# Reshaping a nanobody against ribonuclease VapC

The target is ribonuclease VapC from Actinomycetes.

Target sequence: MRLHDVNVLIYAHRPESQGHEAYRQLIADDISSEQSYAVSDVVINGFLRIATDRRIYRTPTPLSLALAFAEQMRHQPTAVTVAPGPRHWSIVTRLCHEIGATGRDFPDVFLAALAIEHGCEFVTADKGFKRFRGLKVAEV

Starting nanobody, numbered sequentially along the chain: QVQLVESGGGLVQAEGSLRLSCLVSGDLLFAIYLGWYRQAPGKQREFVARIYFYGDIDYADSVRGRFTISKDNSKKTLYLQMGSLQPEDTAVYYCRLELVKAYWGQGTQVTVSS

Every statement about binding here rests on evaluating predicted structures, so both structures and outcomes are computed rather than measured.

## Trial 1: Leucine in place of Lys101

The binder's Lys101, in CDR3, lies against target Ile31 and Gln72 and hydrogen-bonds to Gln76. What happens with leucine here?

Result: Computed binding goes up, and this becomes the working design. Leucine gives up the Gln76 bond but adds target Ala28, suggesting that this patch prefers a nonpolar side chain.

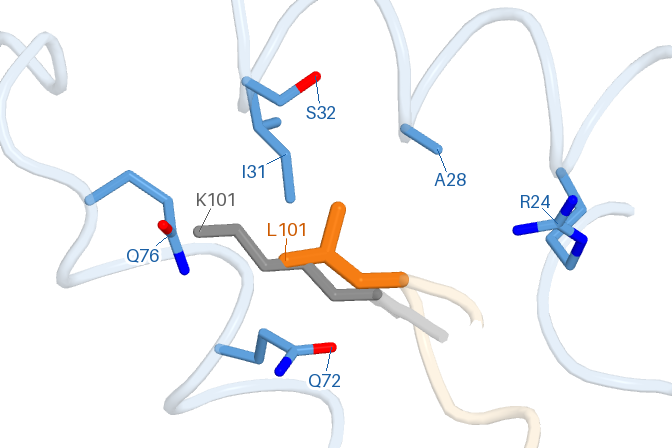
Leucine (orange) in place of Lys101 (gray), with target residues including Ala28, Ile31, Gln72 and Gln76 in blue. The close-ups each come from a single predicted structure, whose polar contacts are dashed; the description keeps to bonds found in a majority of the models.

## Trial 2: Methionine in place of Leu101

The binder's Leu101 touches target Ala28, Ile31 and Gln72. How does the more flexible methionine compare?

Result: It underperforms in silico, so leucine stays. The Ala28 contact disappears, perhaps because an unbranched chain fills the space less snugly.

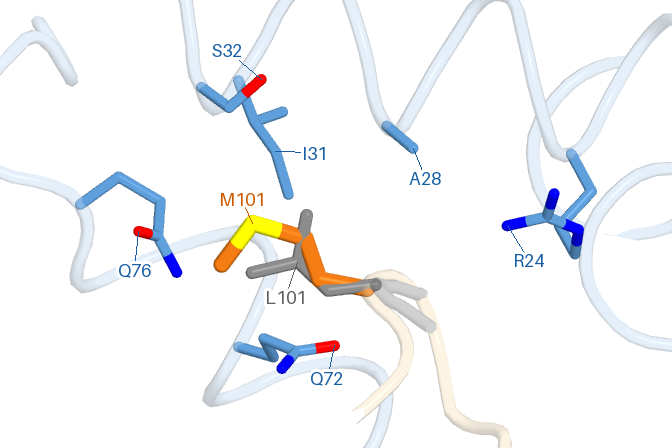
Methionine in place of Leu101, near target Ala28, Ile31 and Gln72.

## Trial 3: Tyrosine in place of Leu99

In CDR3, Leu99 rests on a target helix at Ala68, Phe69 and Gln72. What does an aromatic ring do there?

Result: Computed binding goes down, and leucine remains. Tyrosine keeps only the Gln72 contact, so its ring probably fits this surface poorly.

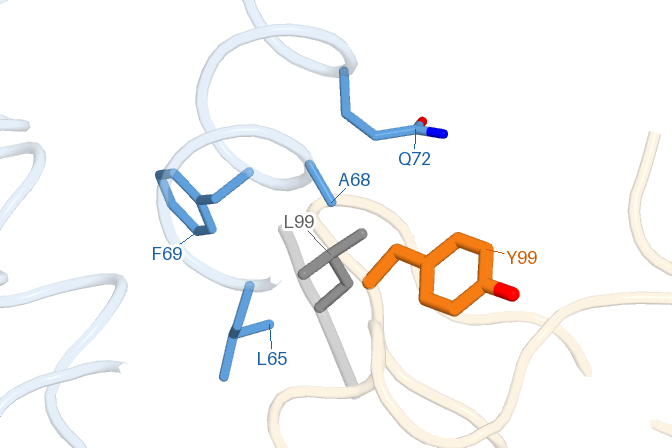
Tyrosine in place of Leu99, beside target Ala68, Phe69 and Gln72.

## Trial 4: Tryptophan in place of Phe53, glutamine in place of Glu98, phenylalanine in place of Val100

In CDR2, Phe53 touches target Thr61, Pro62 and Leu65. In CDR3, Glu98 forms a salt bridge with target Arg24 and a hydrogen bond with His20, but sits near the like-charged Glu21. The binder's Val100 meets target Ile27, Ile31, Phe69 and Gln72. How do the three replacements fare together?

Result: The combination outperforms the working design in silico, and all three carry forward. Phe100 leaves target Ile31 but newly reaches Leu9, Ala12, His13 and Met73, while keeping backbone hydrogen bonds to Arg24 and Gln72. Trp53 trades target Thr61 for Thr59, and Gln98 only grazes Arg24. Fuller packing between the helices and less charge repulsion may both help, but this trial cannot apportion credit.

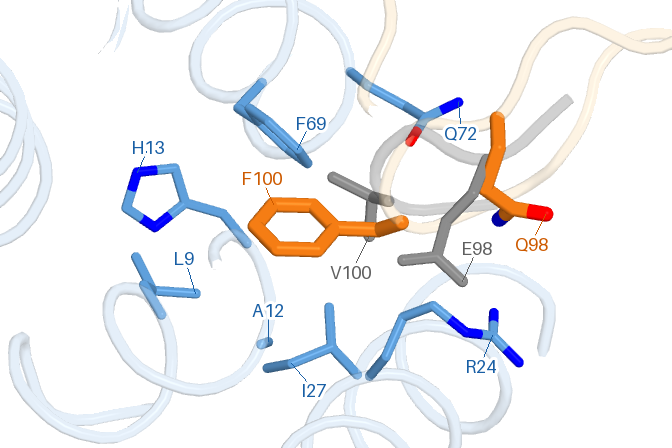
Phenylalanine in place of Val100 and glutamine in place of Glu98, with target Leu9, Ala12, His13, Arg24 and Phe69.

## Trial 5: Valine in place of Ala31

In CDR1, Ala31 just brushes target Leu65. What follows from a larger side chain?

Result: Computed binding goes down sharply, so alanine stays. Valine finds no stable contact, and the binder's Phe30 loses target Ala68. The added bulk may disturb the loop.

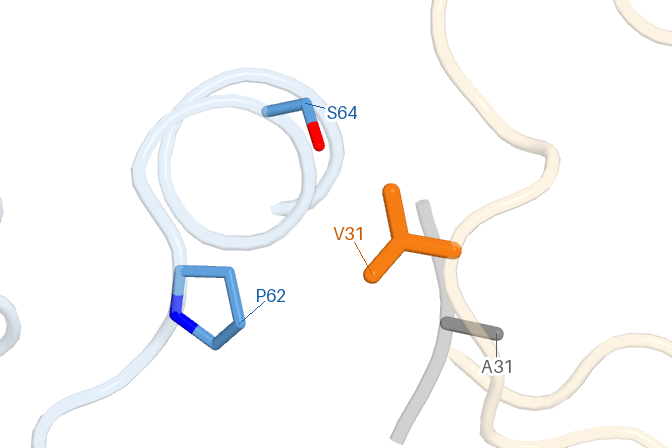
Valine in place of Ala31, with the old binder laid onto the new pose, near target Pro62 and Ser64.

## Trial 6: Threonine in place of Leu101

The binder's Leu101 now covers target Ala28, Ile31, Ser32 and Gln72. How does a smaller, polar residue do?

Result: Threonine underperforms in silico and is dropped. It adds a hydrogen bond to Gln72 but packs only against Ala28 and Ile31. Leucine's broader nonpolar coverage seems to be worth more.

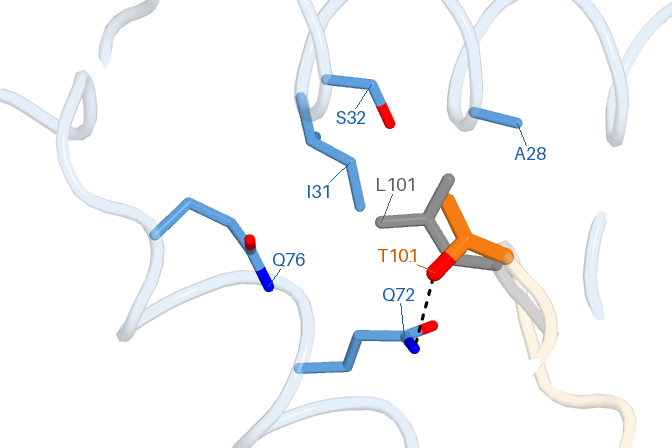
Threonine in place of Leu101, with target Ala28, Ile31, Ser32 and Gln72.

## Trial 7: Leucine in place of Phe30, alanine in place of Ile32, serine in place of Phe100

In CDR1, Phe30 touches target Ser64 and Ala68, and Ile32 touches target Pro15 and Phe69. The binder's Phe100 sits between the target's helices. What if all three shrink?

Result: Computed binding goes down steeply, and none is kept. The prediction no longer places the binder reliably, so new contacts cannot be read. Lost hydrophobic bulk is a plausible cause, though no single replacement can be blamed.

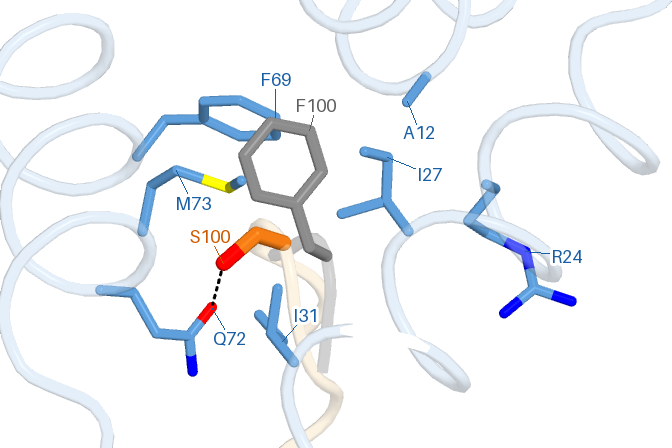
Serine in place of Phe100, with target Ala12, Ile27, Phe69 and Met73.

## Trial 8: Glutamate in place of Gln98

The binder's Gln98 makes only glancing contact with target Arg24. What does restoring the negative charge do?

Result: This variant underperforms by a wide margin in silico, so glutamine stays. The salt bridge to Arg24 returns, but that arginine loses its hydrogen bond to the binder's Phe100 backbone and lies near the binder's Arg96. The bridge may not repay these changes and the cost of drawing a charge out of water.

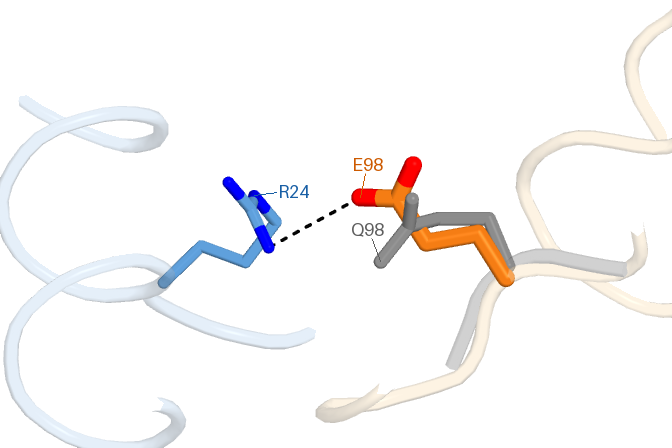
Glutamate in place of Gln98, beside target Arg24.

## Trial 9: Glycine in place of Ala31

The binder's Ala31 scarcely reaches target Leu65. What happens without its methyl group?

Result: Computed binding goes up, and glycine joins the working design. Its own contact remains faint, but the binder's Leu28 now meets target Leu65 and Ala68, while Phe30 shifts from target Ala68 to Pro62. Together with the valine trial, this suggests that less bulk or more backbone freedom lets CDR1 settle.

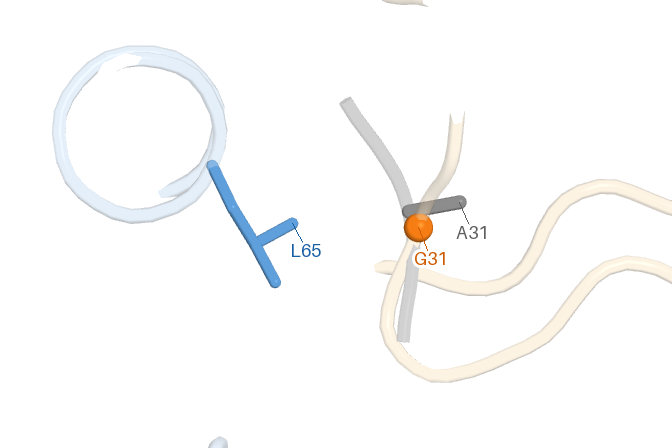
Glycine in place of Ala31, near target Leu65.

## Trial 10: Tyrosine in place of Asp58

In CDR2, Asp58 has no lasting contact with the target. Does tyrosine change anything?

Result: The replacement underperforms in silico and is set aside. Tyrosine finds no partner either, so the contacts do not explain the decline.

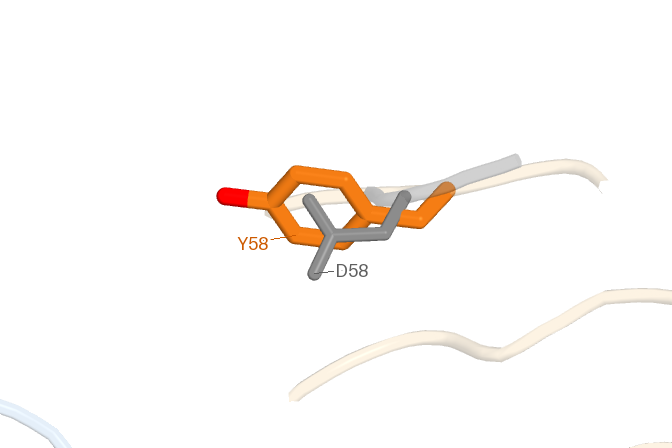
Tyrosine in place of Asp58, with no target residue close enough to draw.

## Trial 11: Arginine in place of Tyr33

In CDR1, Tyr33 also lacks a consistent target contact. What does a positive charge bring?

Result: Computed binding goes far down, and tyrosine is retained. Arginine forms a salt bridge with target Glu21 and a hydrogen bond with His20, but approaches Arg24. The binder's Phe30 also loses target Leu65. Repulsion and lost packing may outweigh the new bonds.

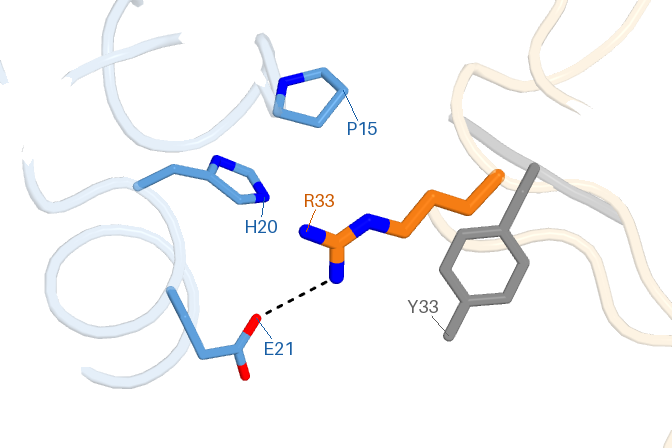
Arginine in place of Tyr33, with target Pro15, His20 and Glu21.

## Trial 12: Isoleucine in place of Leu29

In CDR1, Leu29 makes no regular contact with the target. Does moving its branch point matter?

Result: Computed binding is about level, and leucine stays. Isoleucine does not engage the target either, which probably explains the tie.

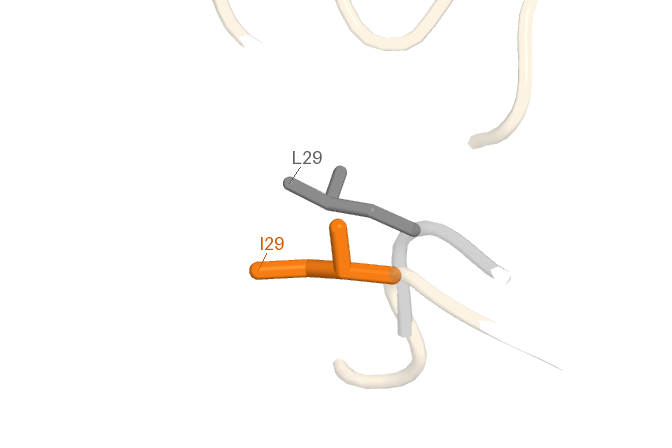
Isoleucine in place of Leu29, with no target residue near enough to show.

## Trial 13: Alanine in place of Ile32

The binder's Ile32 spans target Pro15 and Phe69. How does alanine fare as the sole replacement?

Result: It underperforms in silico, leaving isoleucine in place. Alanine keeps Phe69 but loses Pro15, and the binder's Leu28 and Phe30 both leave target Leu65. Isoleucine's reach may help seat the whole loop.

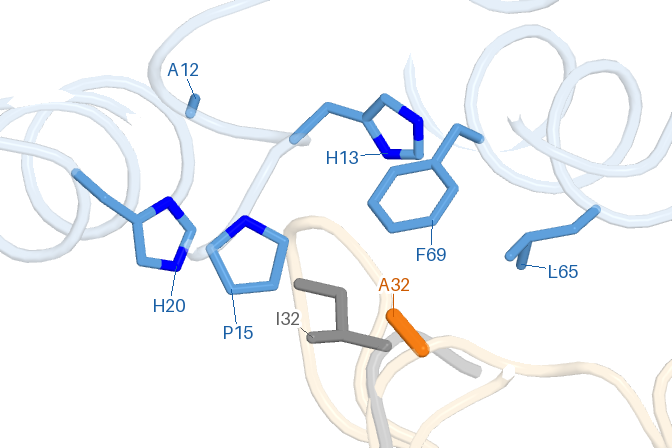
Alanine in place of Ile32, with target Pro15, Leu65 and Phe69.

## Trial 14: Valine in place of Leu99

The binder's Leu99 still lies across target Ala68, Phe69 and Gln72. What about a shorter branched chain?

Result: Computed binding goes down, so valine is discarded. It holds Phe69 and Gln72 but appears too short to reach Ala68.

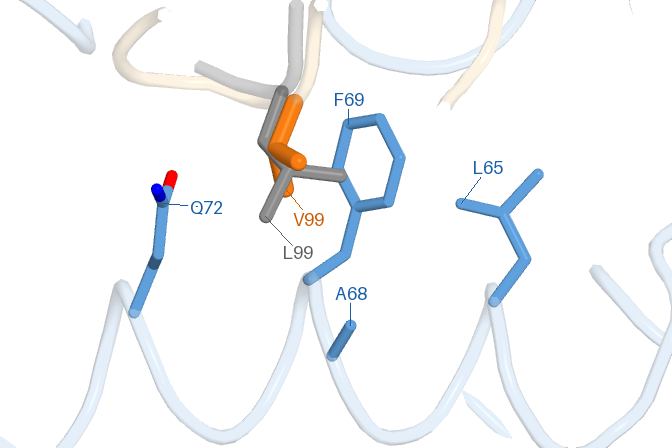
Valine in place of Leu99, beside target Ala68, Phe69 and Gln72.

## Trial 15: Asparagine in place of Leu99

Asparagine resembles leucine in shape but is polar. How does it suit Leu99's target partners, Ala68, Phe69 and Gln72?

Result: It underperforms heavily in silico, and leucine stays. Of those contacts, only Phe69 survives. Read alongside tyrosine and valine, this implies that the site needs both leucine's size and its nonpolar character.

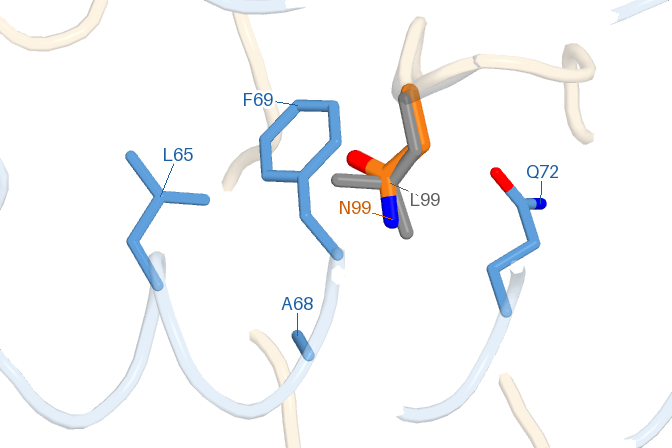
Asparagine in place of Leu99, beside target Ala68, Phe69 and Gln72.

## Trial 16: Alanine in place of Ile32, arginine in place of Tyr33, tyrosine in place of Asp58

The binder's Ile32 touches target Pro15 and Phe69, while its Tyr33 and Asp58 have no stable target partners. How do these earlier replacements behave in combination?

Result: Computed binding goes down, though less than with the arginine alone, and none is adopted. Ala32 merely skims target Leu65, and Arg33 skims target His20 and Arg24. The binder's Leu28 and Phe30 lose Leu65, while its Asp27 gains a backbone hydrogen bond with target Ser64. A shifted pose may explain why the penalties do not add up.

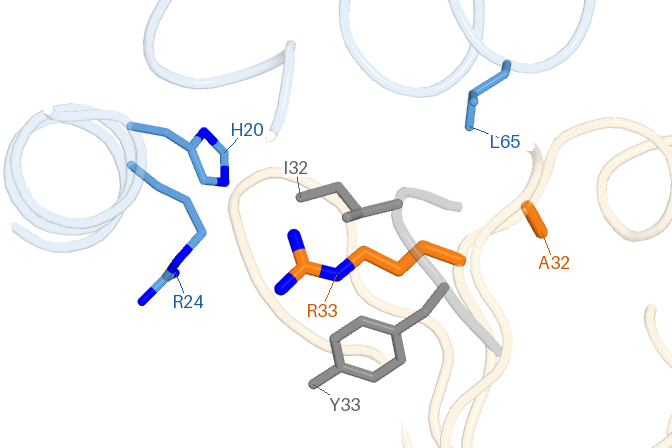
Alanine in place of Ile32 and arginine in place of Tyr33, with the old binder laid onto the new pose, near target His20, Arg24 and Leu65.

## Trial 17: Asparagine in place of Leu28

In CDR1, Leu28 leans on target Leu65 and Ala68. What does a polar amide do here?

Result: Computed binding is essentially unchanged, and the working design stands. Asparagine keeps Ala68 and loses Leu65, suggesting that this position's contact with Leu65 is dispensable.

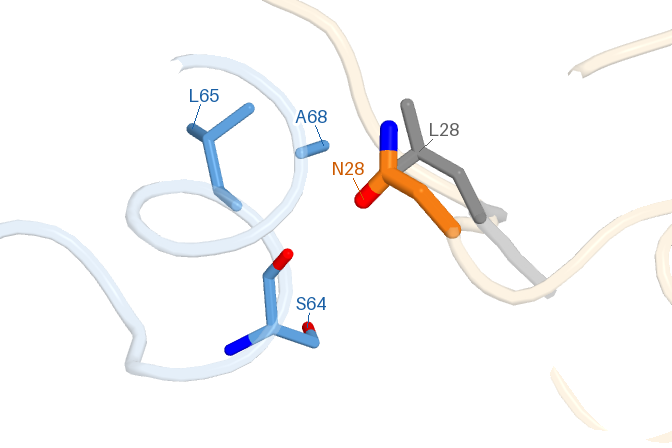
Asparagine in place of Leu28, with target Ser64, Leu65 and Ala68.

## The final design

The best design far outperforms the starting nanobody in silico, and its interface is predicted with confidence. It carries glycine in place of Ala31, tryptophan in place of Phe53, glutamine in place of Glu98, phenylalanine in place of Val100 and leucine in place of Lys101.

Final sequence: QVQLVESGGGLVQAEGSLRLSCLVSGDLLFGIYLGWYRQAPGKQREFVARIYWYGDIDYADSVRGRFTISKDNSKKTLYLQMGSLQPEDTAVYYCRLQLFLAYWGQGTQVTVSS

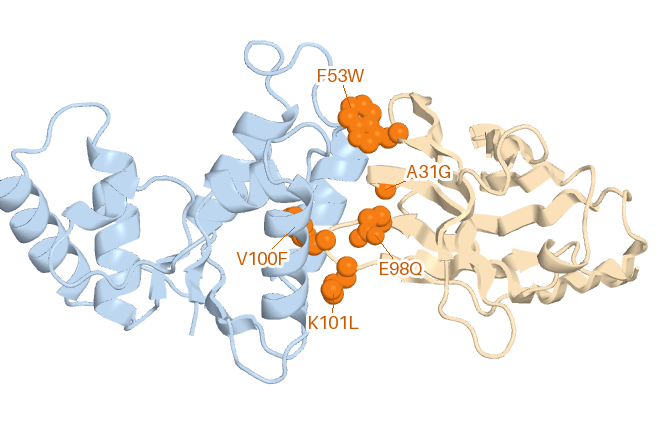
The final complex, with the target pale blue, the binder pale orange and the changed side chains as orange spheres.

## What this target wants from a binder

The predictions favor a hydrophobic CDR3 set against the target's helices. Leucine is the preferred residue tried at binder position 99, facing target Ala68 and Phe69, and at 101, facing target Ala28, Ile31 and Ser32. Between them, Phe100 reaches target Leu9, Ala12, His13, Ile27 and Phe69, with backbone hydrogen bonds to Arg24 and Gln72. In CDR2, Trp53 covers target Thr59, Thr61, Pro62 and Leu65, although neither aromatic replacement is tested alone.

Elsewhere on the binder, the predictions favor glycine at 31, isoleucine's reach at 32 and neutral glutamine at 98, while positions 28 and 29 tolerate the replacements tried. They disfavor bulk at 31, polar or differently shaped residues at 99 and 101, tyrosine at 58, and shrinking 30, 32 and 100 together. They also disfavor glutamate at 98 and arginine at 33, both near target Arg24, even though each can form a salt bridge.